Reshaping a nanobody against a Rap1a domain protein

The surface this nanobody covers lies toward the C-terminal end of a Rap1a immunity protein domain-containing protein from Saccharospirillum salsuginis. Its helices present leucines and tyrosines alongside polar and charged side chains, and the neighbouring loops add several acidic groups. All structures and binding outcomes described here are computed predictions, and none comes from an experiment.

The target sequence: MSCTFKSIGFATAMLVCCTAFGKASNYRWHISGNELLEICESNSVSCYFFAMGGFETYSLLKGTGQATTDLEVCMPPEATGHQIADIVTAYLKRIPADRHRPAALLSMYALSEAFPCGYE

The starting nanobody: QVQLVESGGGLVQAGGSLTLSCVASGRTKSIRTVGWFRQAPGKEREFVAAINLLFGSTNYADSVKGRFTISRDDAKNTVYLQMNSLKPEETAVYYCAAARRSGYLEGPEDYDYWGQGTQVTVSS

Backbone model:
Amino acid sequence: MSCTFKSIGFATAMLVCCTAFGKASNYRWHISGNELLEICESNSVSCYFFAMGGFETYSLLKGTGQATTDLEVCMPPEATGHQIADIVTAYLKRIPADRHRPAALLSMYALSEAFPCGYE
Amino acid sequence: QVQLVESGGGLVQAGGSLTLSCVASGRTKSIRTVGWFRQAPGKEREFVAAINLLFGSTNYADSVKGRFTISRDDAKNTVYLQMNSLKPEETAVYYCAAARRSGYLEGPEDYDYWGQGTQVTVSS
Repeated sequence: MSCTFKSIGFATAMLVCCTAFGKASNYRWHISGNELLEICESNSVSCYFFAMGGFETYSLLKGTGQATTDLEVCMPPEATGHQIADIVTAYLKRIPADRHRPAALLSMYALSEAFPCGYE
Repeated sequence: QVQLVESGGGLVQAGGSLTLSCVASGRTKSIRTVGWFRQAPGKEREFVAAINLLFGSTNYADSVKGRFTISRDDAKNTVYLQMNSLKPEETAVYYCAAARRSGYLEGPEDYDYWGQGTQVTVSS
């Protein structure tokens, strides 16, 4: 959880430089692939939970017919969290020109590349 | 099981322009990156340009930046290389290549499928 603050612009003798004010339009609903890469390089558990949250949502929405997409991921039941974190990390490192895009989208593309559904 | 066919090569005068096409067929939904390479006689195959098919982002060899443009038409499964201000040293066989993964894939070893090439000759 990142802390976003708006300063009043006055430094006071109390040395309080950071105050929270009412609702601001700068909070975010998503992180970028750049932020995800930092997470994945420092905390593999947080990395794979992010990716699995996206995968589980995709799987449920697709399986119940609530979303359609050509994106296919055939997750092996034996895939480990560490393996998933490694896959996402390697993918993000290969695409610096597009890493600014939403992390949820990029992590799903990483899994789609690694776990294709048999393009025979 | 992806086939790539290049076309559009030929003879052109220095300073001229030429557009190459690469048509993909077969299991094309598996392709993430398309690149162009070239090979002059007696030289190794060198990277020219690549396009990421998911996002449309491009990268170019320094020697062609500003003169060459890679683009695509997804409805036709076709990738184009527009070559402007051509120089005699750019005489080569140009190859289209495709990879099943995304990335800045500048090495020939990064690509899974290759076309047979099209000759470009730039006269002085």

Residues are numbered sequentially along each chain, with no antibody numbering scheme. At the start, Arg32 in the nanobody's CDR1 hydrogen bonds to target Ser112. In CDR2, Leu54 and Phe55 lie against target Tyr109, and Ser57 hydrogen bonds to target Asp98. In CDR3, the backbone of Ser102 bonds to target Arg94 and Glu113. Each mutant is built from and compared with the reference, the best design so far.

The first mutant has arginine in place of Ser30, in CDR1, and predicted affinity rises. The serine has no lasting contact with the target, whereas the longer arginine reaches target Pro116 and forms a salt bridge with target Glu120. Elsewhere, binder Lys29 settles against target Asp70, and binder Arg101 loses its packing with target Glu113. The added reach toward an acidic loop may explain the gain. This mutant becomes the reference.

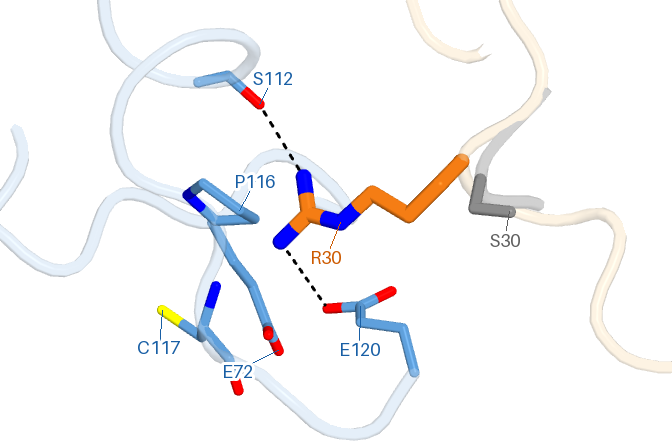
Arginine (orange) in place of Ser30 (gray), with the old binder laid onto the new pose and target residues, including Pro116 and Glu120, in blue. Each close-up shows one of several predicted models, with close polar atoms joined by dashes; a bond that most other predictions lack is treated as absent in the text.

Next come isoleucine in place of Leu54, tryptophan in place of Phe55 and glycine in place of the binder's Leu105, a combination predicted to bind more tightly. Ile54 still rests on target Tyr109. Trp55 covers the same patch as the phenylalanine, target Asp98, Arg101, Leu105, Leu106 and Tyr109, with a broader ring. Binder position 105 makes no steady contact either way, but nearby in CDR3, Ser102 gains packing with target Tyr91, and Tyr104 gains contacts with target Ile95 and Asp98. Binder Lys29 leaves target Asp70. This comparison cannot divide the credit, and all three replacements carry forward.

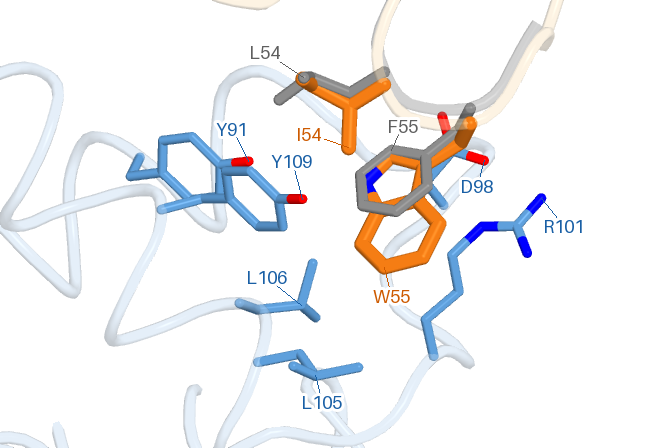
Tryptophan in place of Phe55 and isoleucine in place of Leu54, with target Leu105, Leu106 and Tyr109.

With arginine in place of Ser57, in CDR2, predicted affinity falls sharply. The serine's hydrogen bond to target Asp98 gives way to a salt bridge, extra packing and a bond to the backbone of target Ala97. However, the new positive charge also sits close to target Arg101. Repulsion, or the cost of fitting in a long side chain, may outweigh the added contacts. Ser57 stays.

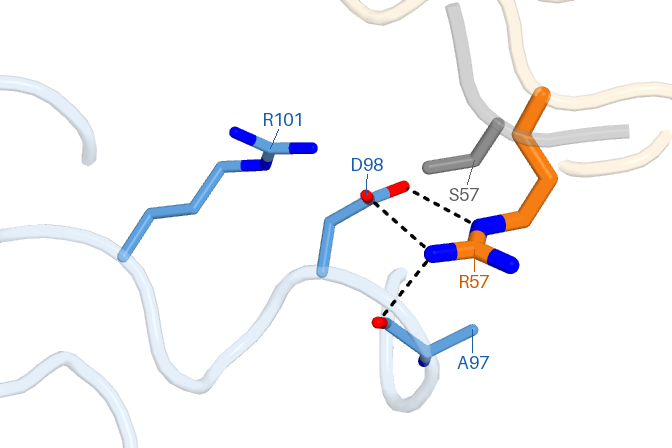
Arginine in place of Ser57, with target Ala97, Asp98 and Arg101.

A mutant with leucine in place of Arg30, isoleucine in place of Ser102 and arginine in place of Gly103 underperforms badly in silico. In the reference, Arg30 meets target Pro116, Ser102 bonds to target Glu113 through both side chain and backbone, and Gly103 grazes target Arg94 and Ile95. The mutant cannot be placed reliably on the target. Bulkier residues might disturb this stretch of CDR3, but no single replacement can be blamed, and none is kept.

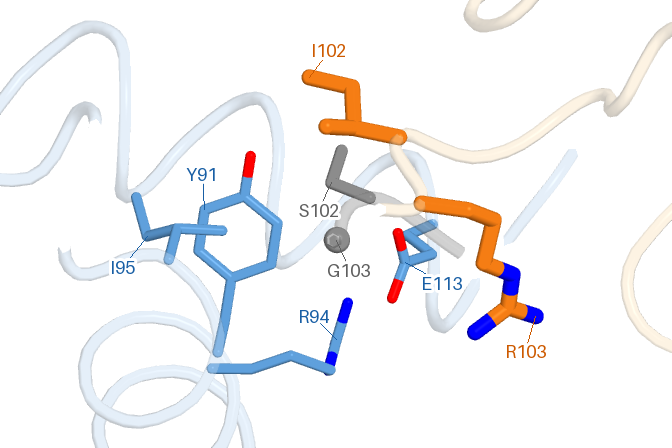
Isoleucine in place of Ser102 and arginine in place of Gly103, with target Tyr91, Arg94, Ile95 and Glu113.

Valine in place of the binder's Arg101, in CDR3, is predicted to destabilize the complex. The arginine lies against target Arg94 despite their shared positive charge, while valine only brushes target Arg94 and Glu113. The packing of a longer side chain seems to be worth more than relief from repulsion, and the arginine remains.

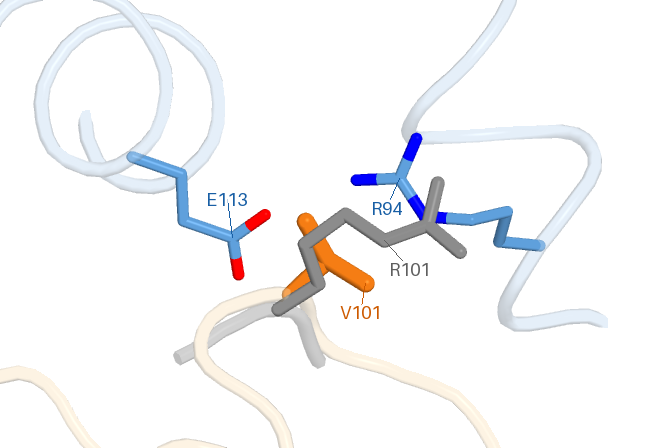
Valine in place of binder Arg101, with target Arg94 and Glu113.

Putting aspartate in place of Arg32, leucine in place of Asn52 and phenylalanine in place of Trp55 is predicted to be severely damaging. Position 32 loses its hydrogen bond to target Ser112 and brings a negative charge close to target Glu113. Position 52 remains at the fringe of target Ile95 and Asp98, and Phe55 keeps the tryptophan's partners. The charge reversal is the likeliest cause, though it is not tested alone. The reference stands.

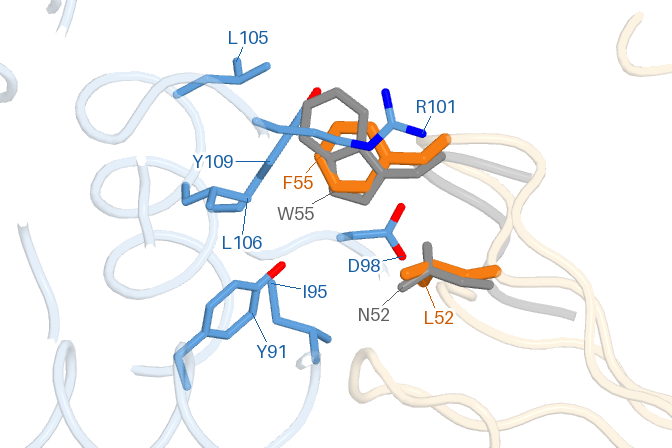
Phenylalanine in place of Trp55 and leucine in place of Asn52, with target Ile95, Asp98 and Tyr109.

Glutamate in place of Arg30 leaves predicted affinity about the same. The arginine's packing with target Pro116 disappears, and glutamate finds no steady partner. The earlier salt bridge to target Glu120 is already absent from this reference, which may be why reversing the charge matters so little. The replacement is not adopted.

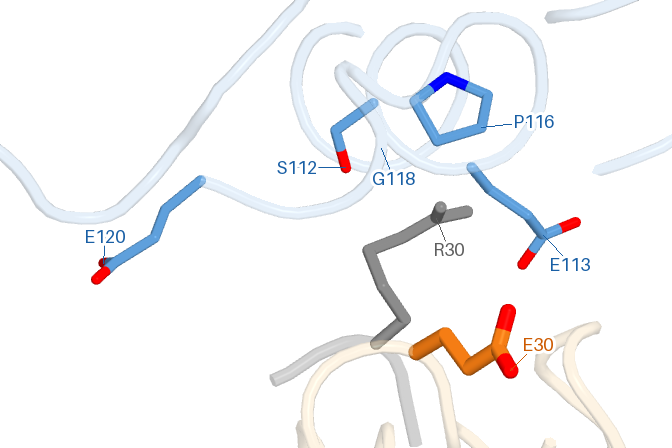
Glutamate in place of Arg30, with target Glu113, Pro116 and Glu120.

With serine in place of Tyr104, in CDR3, the nanobody outperforms the reference in silico. The tyrosine lies along target Ile95, Pro96 and Ala97 and hydrogen bonds to target Asp98, whereas serine merely skims target Arg94. Meanwhile, the backbone of binder Trp55 gains a hydrogen bond to target Arg101. Losing so much contact does not readily explain a gain, although removing the ring may let CDR2 sit better. This is the new reference.

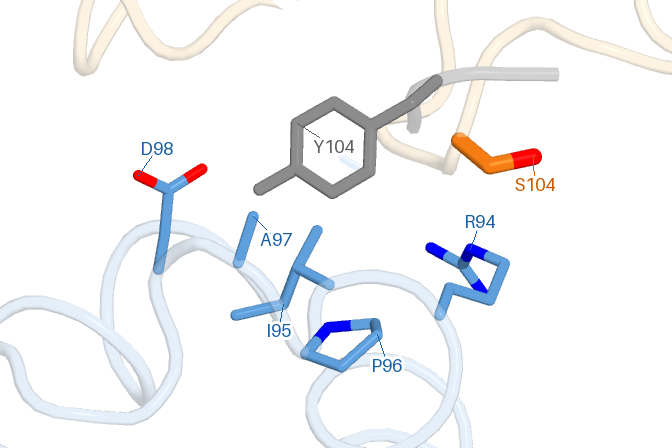
Serine in place of Tyr104, with the target stretch from Arg94 to Asp98.

Leucine in place of Ile54 restores the starting residue and is predicted to bind more weakly. Both isomers rest on target Tyr109, but with leucine, binder Trp55 loses its new backbone bond and binder Arg101 no longer packs against target Arg94. Isoleucine branches closer to the backbone, and that shape may help position the loop. Tested alone here, Ile54 proves the favored residue of the two and is retained.

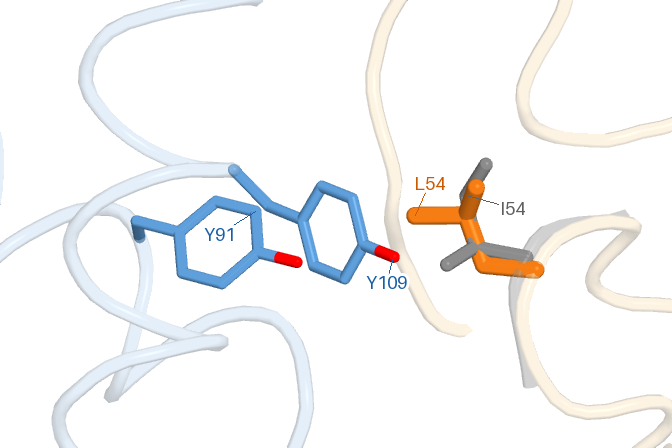
Leucine in place of Ile54, with target Tyr91 and Tyr109.

Tryptophan in place of Tyr113, at the end of CDR3, is predicted to be tolerated, with no clear gain. The tyrosine only just reaches target Glu120, and the tryptophan makes no lasting contact. A larger ring appears to have little to work with here, so the reference is unchanged.

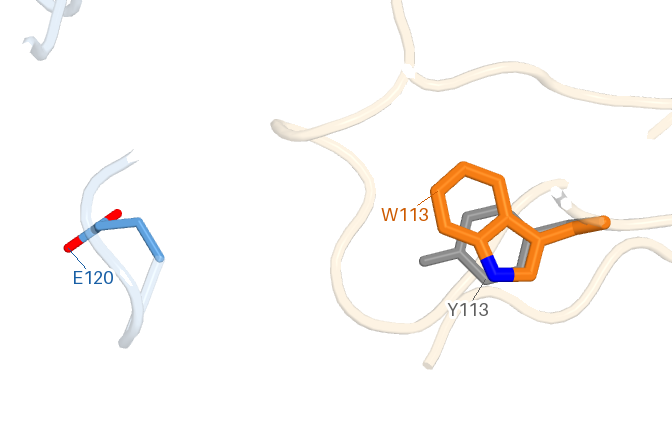
Tryptophan in place of Tyr113, with target Glu120.

Predicted affinity holds steady with lysine in place of Arg100, also in CDR3. Both side chains are positive and make only glancing contact with target Glu113, so little changes at the interface. Arg100 stays.

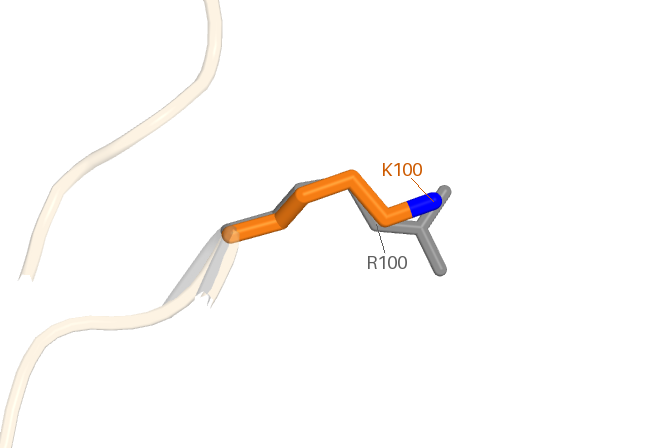
Lysine in place of Arg100, with no target residue near enough to be drawn.

Serine in place of Arg27, in CDR1, makes no appreciable difference to predicted binding. Either residue scarcely meets target Glu120, which suggests that the arginine draws little benefit from the nearby opposite charge. The serine is not carried forward.

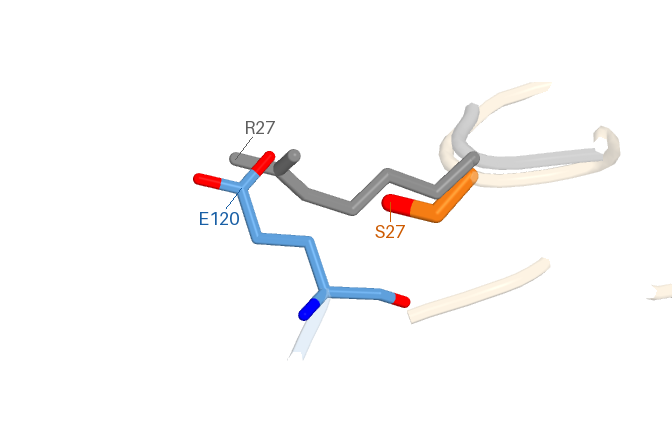
Serine in place of Arg27, with target Glu120.

A mutant with histidine in place of Arg27 performs on a par with the reference in silico. The ring packs against target Glu120, which the arginine only grazes, and binder Tyr113 gains a hydrogen bond to that glutamate. These contacts at the target's very end apparently add little, and Arg27 remains.

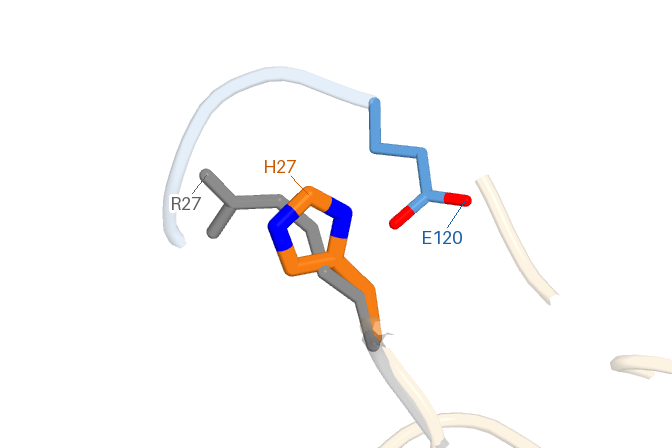
Histidine in place of Arg27, with target Glu120.

Aspartate in place of Ser57, glycine in place of Ser102 and tryptophan in place of Tyr113 are together predicted to destabilize the complex greatly. No dependable binding arrangement emerges. Since Trp113 is tolerated alone, suspicion falls on the two serine replacements. Aspartate would put a negative charge where Ser57 bonds to target Asp98, and glycine would remove the hydroxyl that bonds to target Glu113 while loosening CDR3. The mutant is dropped.

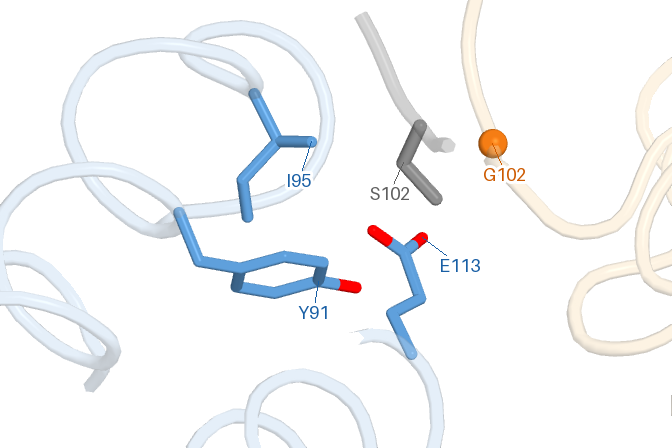
Glycine in place of Ser102, with target Tyr91, Ile95 and Glu113.

With serine in place of Arg30, phenylalanine in place of Trp55 and leucine in place of the binder's Arg101, predicted affinity hardly moves. Position 30 lets go of target Pro116. Phe55 keeps the packing but lacks the backbone bond to target Arg101. Leu101 lies against target Arg94 and Glu113 without charge repulsion, reaching farther than valine. Losses and gains may cancel, or each may simply be small. The reference is kept.

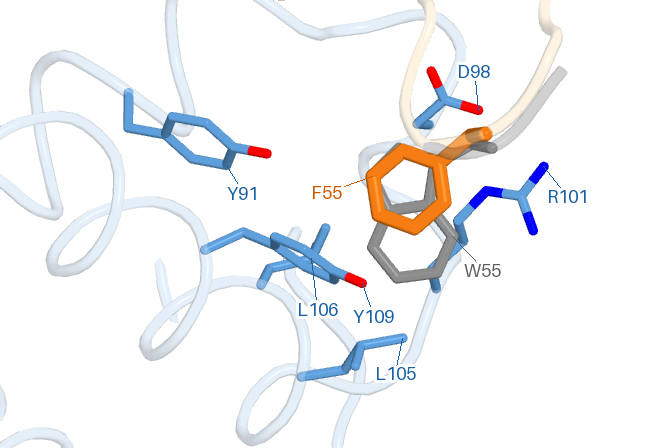
Phenylalanine in place of Trp55, with target Arg101, Leu105, Leu106 and Tyr109.

Glutamate in place of Arg30, now in a nanobody carrying Ser104, is again predicted to be neutral. Packing with target Pro116 dwindles to light contact with that proline and target Tyr119. Arg30 stays, though its early advantage seems to depend on the rest of the design.

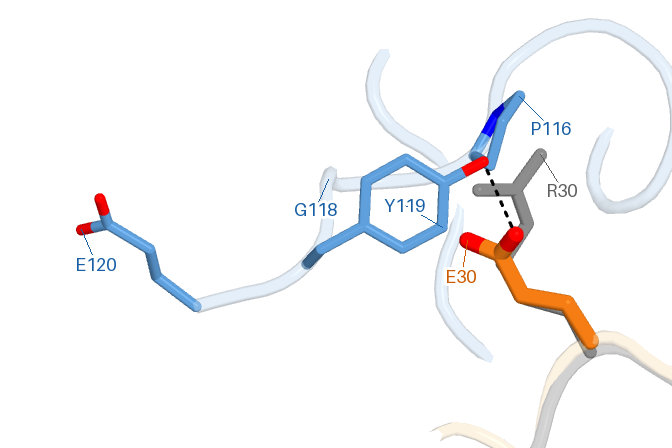
Glutamate in place of Arg30, with target Pro116, Tyr119 and Glu120.

A nanobody with aspartate in place of Ser102 is predicted to bind about as tightly as the reference. Aspartate preserves the backbone bonds to target Arg94 and Glu113 and the packing with target Tyr91. Its side chain hydrogen bonds to that tyrosine instead of Glu113, whose negative charge is now an unfavorable neighbour. The intact backbone bonds may be why the exchange is tolerated. Ser102 is retained.

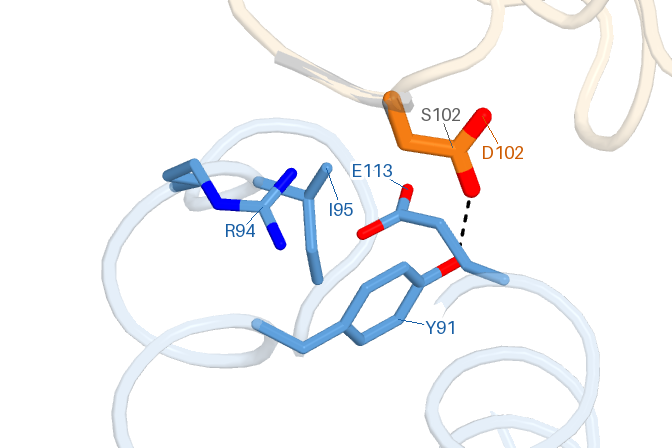
Aspartate in place of Ser102, with target Tyr91, Arg94 and Glu113.

Combining lysine in place of Arg30, glutamate in place of Ser57 and tyrosine in place of the binder's Arg101 makes predicted affinity fall steeply. The original residues contact target Pro116, Asp98 and Arg94, respectively, but the mutant's placement is too uncertain to show what takes over. An acid beside target Asp98 is a plausible cause, although the bulky tyrosine could also contribute. None of these replacements is kept.

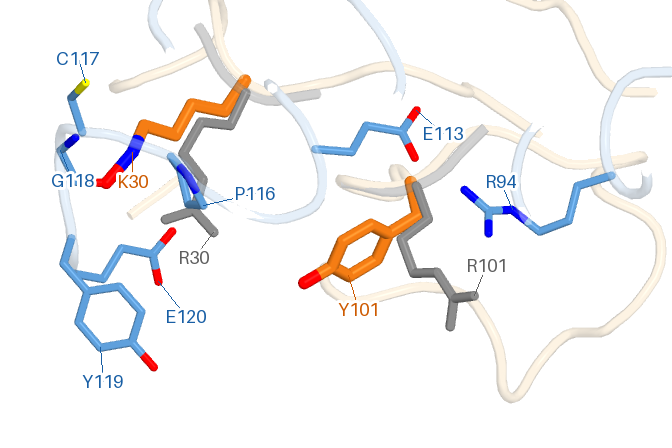
Lysine in place of Arg30 and tyrosine in place of binder Arg101, with target Arg94, Glu113, Pro116 and Glu120.

The best design overall is the reference established by serine in place of Tyr104, which also carries Arg30, Ile54, Trp55 and Gly105. It far outperforms the starting nanobody in silico, and its interface is predicted with moderate confidence.

Its sequence: QVQLVESGGGLVQAGGSLTLSCVASGRTKRIRTVGWFRQAPGKEREFVAAINLIWGSTNYADSVKGRFTISRDDAKNTVYLQMNSLKPEETAVYYCAAARRSGSGEGPEDYDYWGQGTQVTVSS

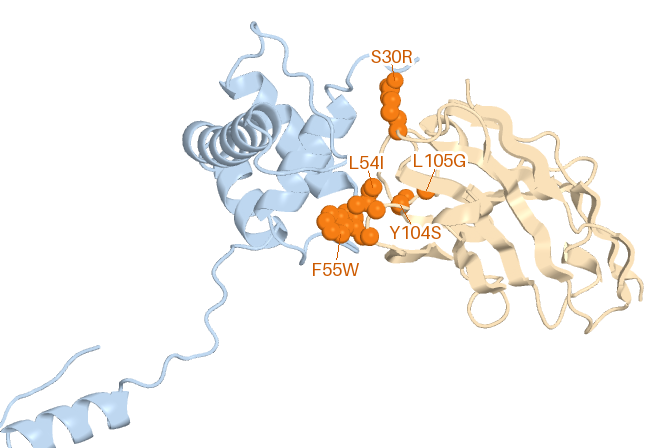
The whole final complex, with the target pale blue, the binder pale orange and side chains that differ from the start as orange spheres.

The predictions favor a binder whose CDR2 sets isoleucine at position 54 against target Tyr109 and an aromatic ring at 55 over target Leu105 and Leu106. Tryptophan fills that role, though its advantage over phenylalanine is never isolated. Position 57 appears to want a small, neutral hydrogen bond partner for target Asp98, as every mutant with a charge there fares much worse, including arginine on its own.

In CDR3, the predictions favor a residue at 102, such as serine or aspartate, that preserves the backbone bonds to target Arg94 and Glu113. They also favor a side chain at 101 long enough to lie against target Arg94, and serine over tyrosine at 104. In CDR1, Arg32 is worth keeping beside target Ser112 and Glu113, and Lys29 forms a modelled salt bridge with target Glu72, though it is never varied. Binder positions 27, 100 and 113 accept the single replacements tried, as does 30 in the later references. The changes to avoid are a charge at 57, leucine at 54, valine at 101 and, on the weaker evidence of combined replacements, an acid at 32, glycine at 102 or added bulk across 102 and 103.